# Reshaping a nanobody against a DUF2795 domain

The target is a DUF2795 domain-containing protein from a Chloroflexota bacterium, and the sequence used may be just one domain of it. The site is a largely helical surface, with small side chains in the middle and charged residues and loops around the edge.

Target sequence: MVIHAGKADYRSAFAGLEFPASKIEVVRRSRMQGGIDREVFAVLDSIPNRSYRRMEELEEAVRSVYVARGEPAEELPV

Starting nanobody (VHH): QVQLVETGGGLVQAGGSLRLSCVASGGTFRIFSMGWFRQAPGKERDFVAGILMDEGDTYYQDSVKGRFTISRDNAKNTVYLQMNSLKPEDTAVYYCKALARYIYGGGDDFEVWGRGTLVTVSS

In silico complex, binder last:
Amino acid sequence: MVIHAGKADYRSAFAGLEFPASKIEVVRRSRMQGGIDREVFAVLDSIPNRSYRRMEELEEAVRSVYVARGEPAEELPV
Amino acid sequence: QVQLVETGGGLVQAGGSLRLSCVASGGTFRIFSMGWFRQAPGKERDFVAGILMDEGDTYYQDSVKGRFTISRDNAKNTVYLQMNSLKPEDTAVYYCKALARYIYGGGDDFEVWGRGTLVTVSS
């Protein structure tokens, strides 16, 4: 499995996000941004459906998805 | 220190089944995800299956879809791999991996690997 999205893609996807944020709000805002790698949308669709209190919690969820999909934790874009 | 211990490996004929278990222990920690990898002789370690511990979402390598099932028991910090319709190509050492965090001390997430359990599928 290969990671195509970079740290810049996630910074763009999360730009302007206010906390607390629901999964729905995270997904909606990321899709309003232009030029973001399609991998980001696939990963965000897989995060737990809950409210995220701060950016660290959201990034934690993203990392959990990548690792559960077989990616090594030290190479992640978040 | 968190440790993962795999059990359930062994010798089985092609077409047979095995169930692997992986138990996480050794402290007070939260597990975010767990998964199985395998390494055949002379090959790189390959992803087999993964699971999100909270939501239960699962992911599979294409070659095992429909034959292998990953599941979890959060109360026991355990993940399982039910392997059905086994083929000689499934012969490998199977490793468990977890992404975890210690509850105390404010530490970062970390990966931990088990020592592996050998699965041999004879024709």

All structures and outcomes here are computed, so changes in binding are predictions rather than measurements. Residues are numbered sequentially along each chain, not by an antibody scheme. Each round mutates the parent, the best binder so far.

At the start, the binder's three CDR loops gather around the target helix that carries E60, S64, V67 and A68. Its framework residues F37 and F47 cover the end of that helix, at target G70.

## Round 1: S33→G + E55→F

Binder S33, in CDR1, rests on target A68, and E55, in CDR2, lies against target P48. The variant is predicted to bind worse and is dropped. No reliable complex emerges to explain why. Glycine may give up useful packing, or phenylalanine may be too bulky for the loop it faces.

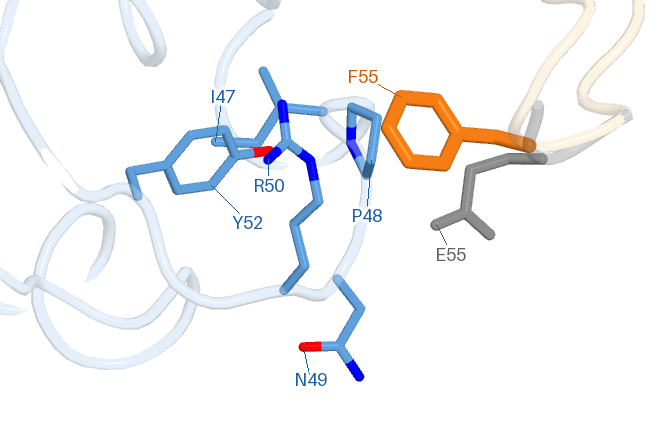
E55→F overlaid on the parent's pose near target P48, N49 and R50, with the old side chain gray, the new one orange and target residues blue. The close-ups each come from a single predicted structure, whose polar contacts are dashed; the text goes by what most predictions agree on, which may be fewer bonds.

## Round 2: F32→Y + L52→G

F32 in CDR1 touches target E60, while L52 in CDR2 spans target S64, V65 and A68. This pair is predicted to bind worse, and its placement on the target is uncertain. Removing the leucine side chain plausibly leaves a gap over the helix, though the tyrosine may also contribute.

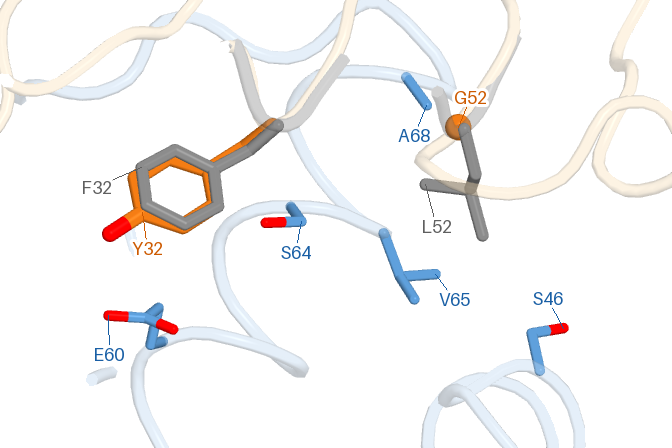
L52→G + F32→Y overlaid on the parent's pose, beside target E60, S64, V65 and A68.

## Round 3: F32→S + L99→I

Binder F32 meets target E60, and L99 in CDR3 covers target V67. Predicted binding is worse, again without a dependable pose. Isoleucine branches closer to the backbone than leucine and may fit the valine less well, but that effect cannot be separated from the loss of the aromatic ring.

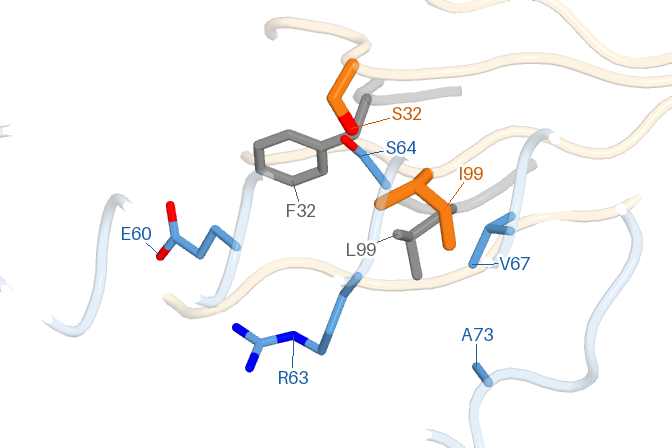
L99→I + F32→S with target E60, R63, S64 and V67.

## Round 4: L99→R + E111→D

In CDR3, L99 contacts target V67, while E111 lies along target P72 and A73 and hydrogen-bonds to the latter's backbone. The variant is predicted to bind worse, so the starting design remains the parent. Its contacts cannot be assigned with confidence. A charge placed against a nonpolar valine is a likely cost, and aspartate also has less reach than glutamate.

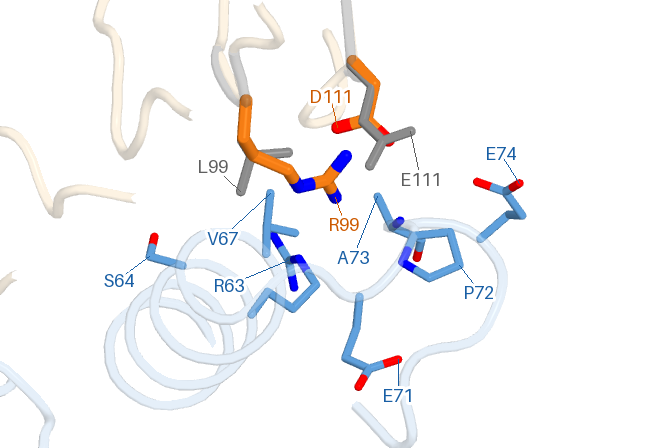
L99→R + E111→D overlaid on the parent's pose, near target V67, P72 and A73.

## Round 5: S33→A + D54→E + D109→P

Binder S33 touches target A68, D54 in CDR2 has no stable partner, and D109 in CDR3 forms a salt bridge with target R63. The combination is predicted to bind far better and becomes the parent.

A33 now meets target V67 as well as A68. The longer E54 reaches target P48 and forms a salt bridge with target R50, and P109 trades the old ion pair for packing against target E60. Elsewhere, binder Y59 gains a hydrogen bond to target S46 and binder L99 reaches target S64. Binder R30 loses its salt bridge to target E60, while binder R101 no longer sits near the like charge of target R63. Closer nonpolar packing and better charge placement probably both help, but no single mutation can take the credit.

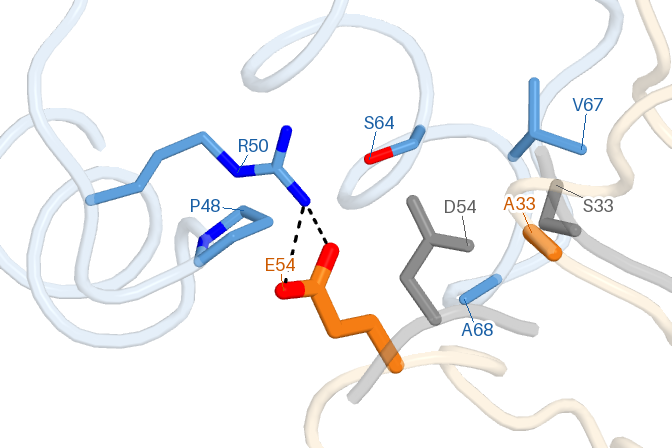
S33→A + D54→E with target P48, R50, V67 and A68.

## Round 6: D57→A + Y59→F + E111→A

In CDR2, D57 and Y59 both hydrogen-bond to target S46, and Y59 also lies over target A68 and R69. Binder E111 bonds to the backbone of target A73 but sits near the target's acidic E74. Predicted binding is about the same, and the parent stays.

These hydrogen bonds disappear and A111 only grazes the target, while F59 keeps the ring's packing. The bonds may be worth little, or relief of charge repulsion may offset their loss.

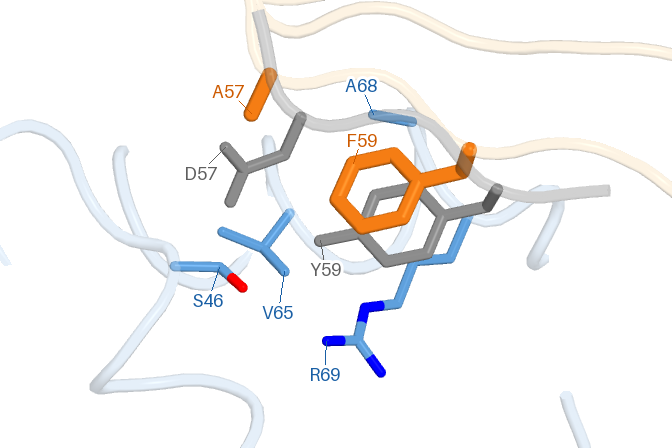
Y59→F + D57→A with target S46, A68 and R69.

## Round 7: D57→K + R101→K

Binder D57 hydrogen-bonds to target S46, and R101 in CDR3 pairs with target E60. With both lysines the design is predicted to bind better, and they are carried forward. K57 rests against target S46, and K101 preserves the salt bridge. Binder A33 and L99 gain contact with target S64 and R63, respectively, which suggests closer seating on the helix, due to either mutation or both.

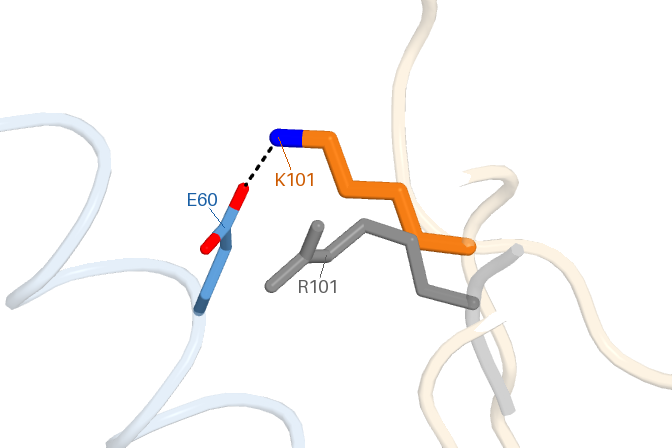
R101→K beside target E60.

## Round 8: F32→Y + E111→R

Binder F32 lies against target E60 and S64, and E111 follows the target loop from P72 to E74. The result is predicted to bind worse and is set aside. Yet Y32 adds a hydrogen bond to target E60, and R111 touches target V67 and bonds to the backbone of target A73 and E74. These contacts do not explain the decline. In general, a new hydrogen bond must repay the cost of stripping water from both partners.

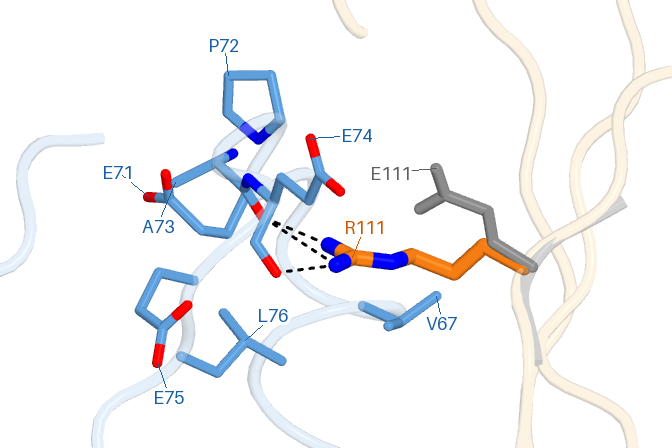
E111→R with target V67, P72, A73 and E74.

## Round 9: E55→K + Y59→I

Binder E55 touches target P48, while Y59 links target S46 with A68 and R69. Binding is predicted to be far worse, and no trustworthy pose is found. Isoleucine probably cannot reproduce the ring's broad contact, and lysine may be repelled by nearby target R50. The parent is retained.

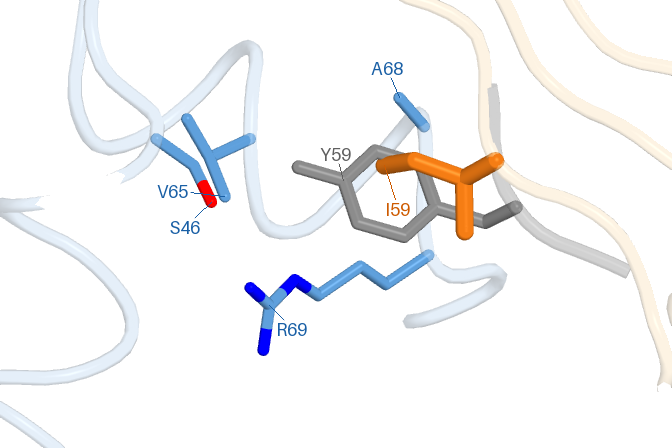
Y59→I with target S46, V65, A68 and R69.

## Round 10: L52→I + E55→N

Binder L52 covers target S64, V65 and A68, and E55 sits on target P48. This variant is predicted to bind better and takes over as parent.

I52 narrows its contact to target V65. N55 keeps the proline contact and adds a hydrogen bond to the backbone of target S46. Unlike a carboxylate, its amide can donate such a bond. That may help outweigh the loss of binder K97's bond to the backbone of target E71, although neither mutation is tested alone.

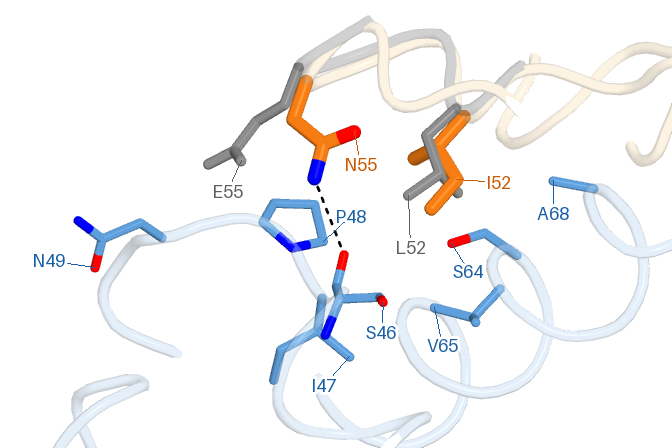
L52→I + E55→N with target S46, P48, S64, V65 and A68.

## Round 11: M53→W + F110→Y

Neither M53 in CDR2 nor F110 in CDR3 makes lasting contact with the target. Predicted binding is essentially unchanged, and the mutations are not kept. The larger side chains also stay off the target, which probably explains why they are tolerated.

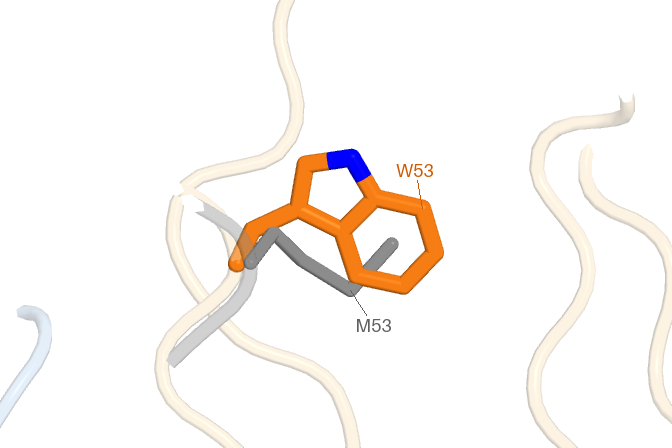
M53→W, with no target residue near enough to be drawn.

## Round 12: I51→H + L99→Q + P109→F

I51 in CDR2 only brushes target A68. In CDR3, L99 lies against target R63 and V67, and P109 against target E60. Together the mutations are predicted to make binding far worse, and they are discarded.

H51 remains marginal, Q99 retains only target V67, and F109 meets target E60 and R63. Binder E111 loses its packing on target P72 and its backbone bond to target A73. A polar amide on the valine, or loss of proline's rigidity, may unsettle CDR3.

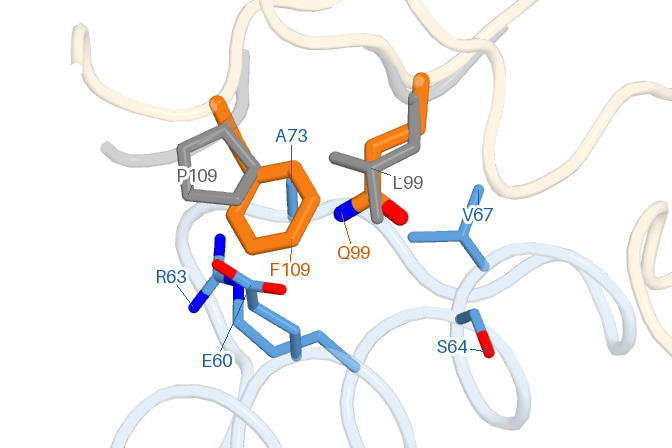
L99→Q + P109→F with target E60, R63 and V67.

## Round 13: A33→K + Y59→D

Binder A33 nestles among target S64, V67 and A68, and Y59 contacts target S46, A68 and R69. The variant is predicted to bind far worse and cannot be placed reliably. Lysine is probably too large for the alanine's niche, while aspartate replaces an aromatic surface with a charge. The parent stands.

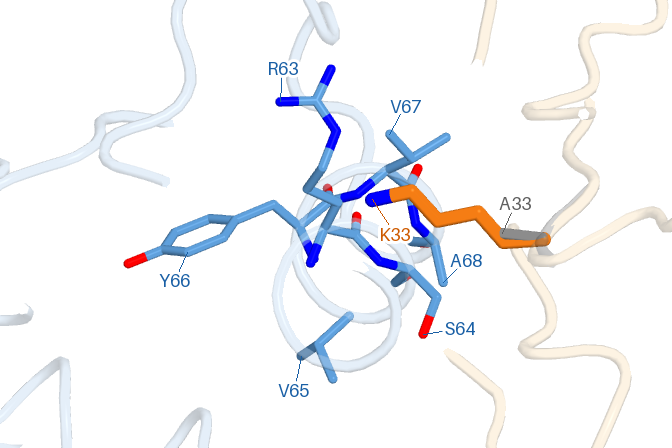
A33→K overlaid on the parent's pose, among target S64, V67 and A68.

## Round 14: F32→T + I51→V

Binder F32 rests on target E60, and I51 lies at the fringe of target A68. The design is predicted to bind about as well as the parent, which is kept. T32 merely skims target S64, and V51 stays peripheral. Binder R30 regains its salt bridge to target E60, and binder K97 its bond to target E71, perhaps compensating for the missing ring.

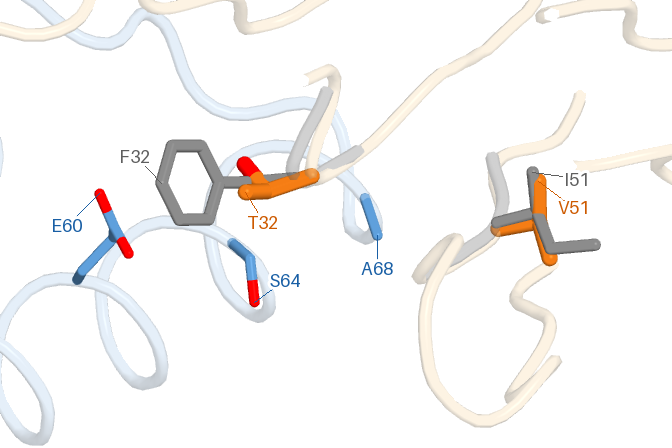
F32→T + I51→V with target E60, S64 and A68.

## Round 15: G50→Y + K57→R

In CDR2, G50 lies just within reach of target A68, and K57 leans on target S46. Predicted binding is far worse, with no credible pose, and neither change is kept. A tyrosine where there was no side chain likely crowds the helix, though a cost from arginine cannot be excluded.

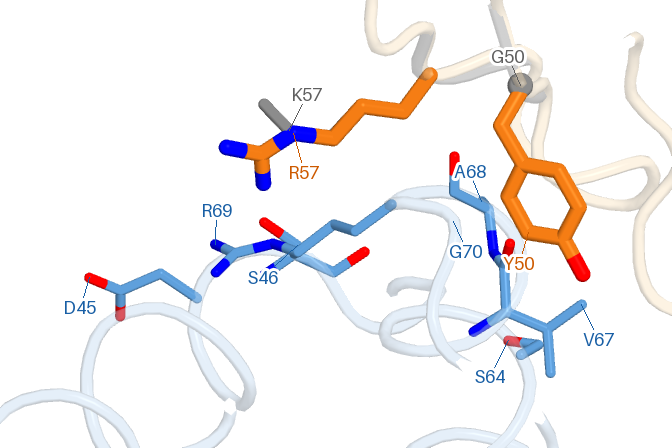
G50→Y + K57→R overlaid on the parent's pose, near target S46, A68 and R69.

## Round 16: F32→P + I52→T + Y59→L

Binder F32 touches target E60, I52 touches target V65, and Y59 spans target S46, A68 and R69. This combination is predicted to bind worse and is dropped.

P32 and T52 keep the same partners, but L59 holds only target R69. Binder K101 loses its salt bridge to target E60 as binder R30 gains one. Loss of the tyrosine ring is a plausible cause, and proline may also strain CDR1.

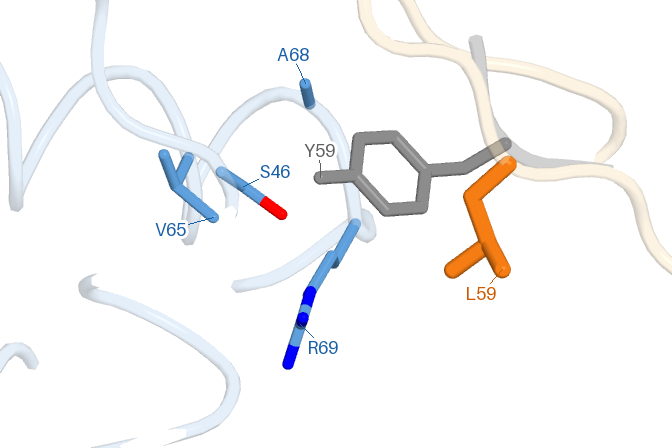
Y59→L with target S46, V65, A68 and R69.

## Round 17: R30→L + I52→T

R30 in CDR1 sits near the like charge of target R50, and binder I52 contacts target V65. Little changes in predicted binding, so the parent stays. L30 has no steady partner, T52 keeps the valine contact, and binder K97 again bonds to target E71. Threonine, branched like isoleucine, seems an adequate substitute, unless removing the repulsion masks a cost.

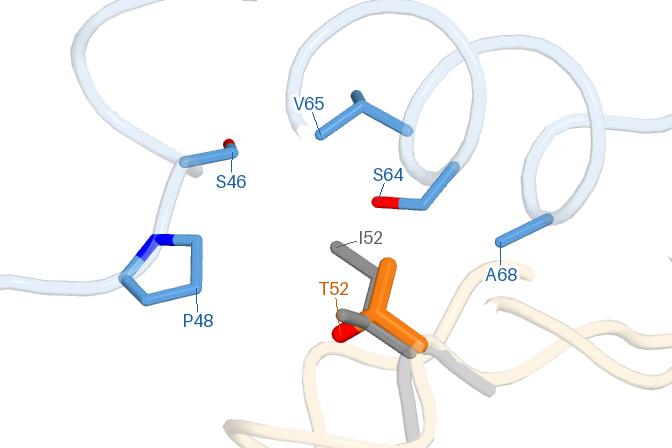
I52→T with target S46, S64, V65 and A68.

## The resulting design and what the target wants

The best design is the one from round 10, predicted to bind far better than the start. It carries S33→A + L52→I + D54→E + E55→N + D57→K + R101→K + D109→P.

Final sequence: QVQLVETGGGLVQAGGSLRLSCVASGGTFRIFAMGWFRQAPGKERDFVAGIIMENGKTYYQDSVKGRFTISRDNAKNTVYLQMNSLKPEDTAVYYCKALAKYIYGGGDPFEVWGRGTLVTVSS

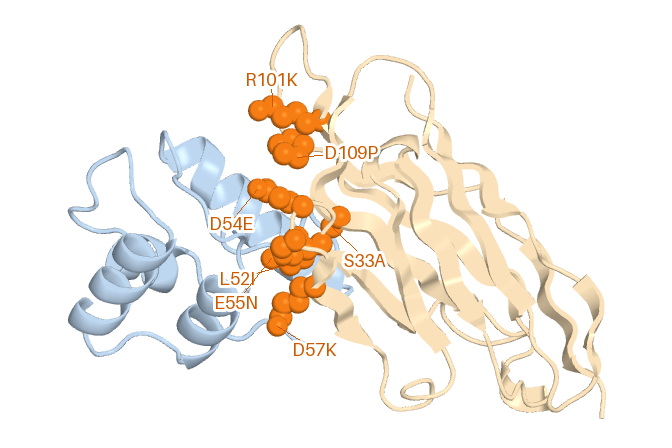
The final complex, with the target pale blue, the binder pale orange and the side chains that differ from the start as orange spheres.

Because mutations always come in groups, preferences at single positions are inferences. The predictions favor a close, nonpolar fit over the target helix from S64 to R69. On the binder, that means a small alanine at 33, leucine at 99, a branched side chain at 52 and an aromatic ring at 59, with F37 and F47 covering the helix end.

Around this core, they favor matched polar partners: binder E54 for target R50, binder K101 for target E60, and binder N55 for the backbone of target S46. Binder K57 and P109 also belong to favored combinations, while positions 30, 53 and 110 appear tolerant.

The predictions argue against bulk at binder positions 33 and 50, glycine at 33 or 52, replacing L99, and losing the ring at 59. They do not consistently reward extra hydrogen bonds at the rim, and they favor designs that preserve the fit over the helix.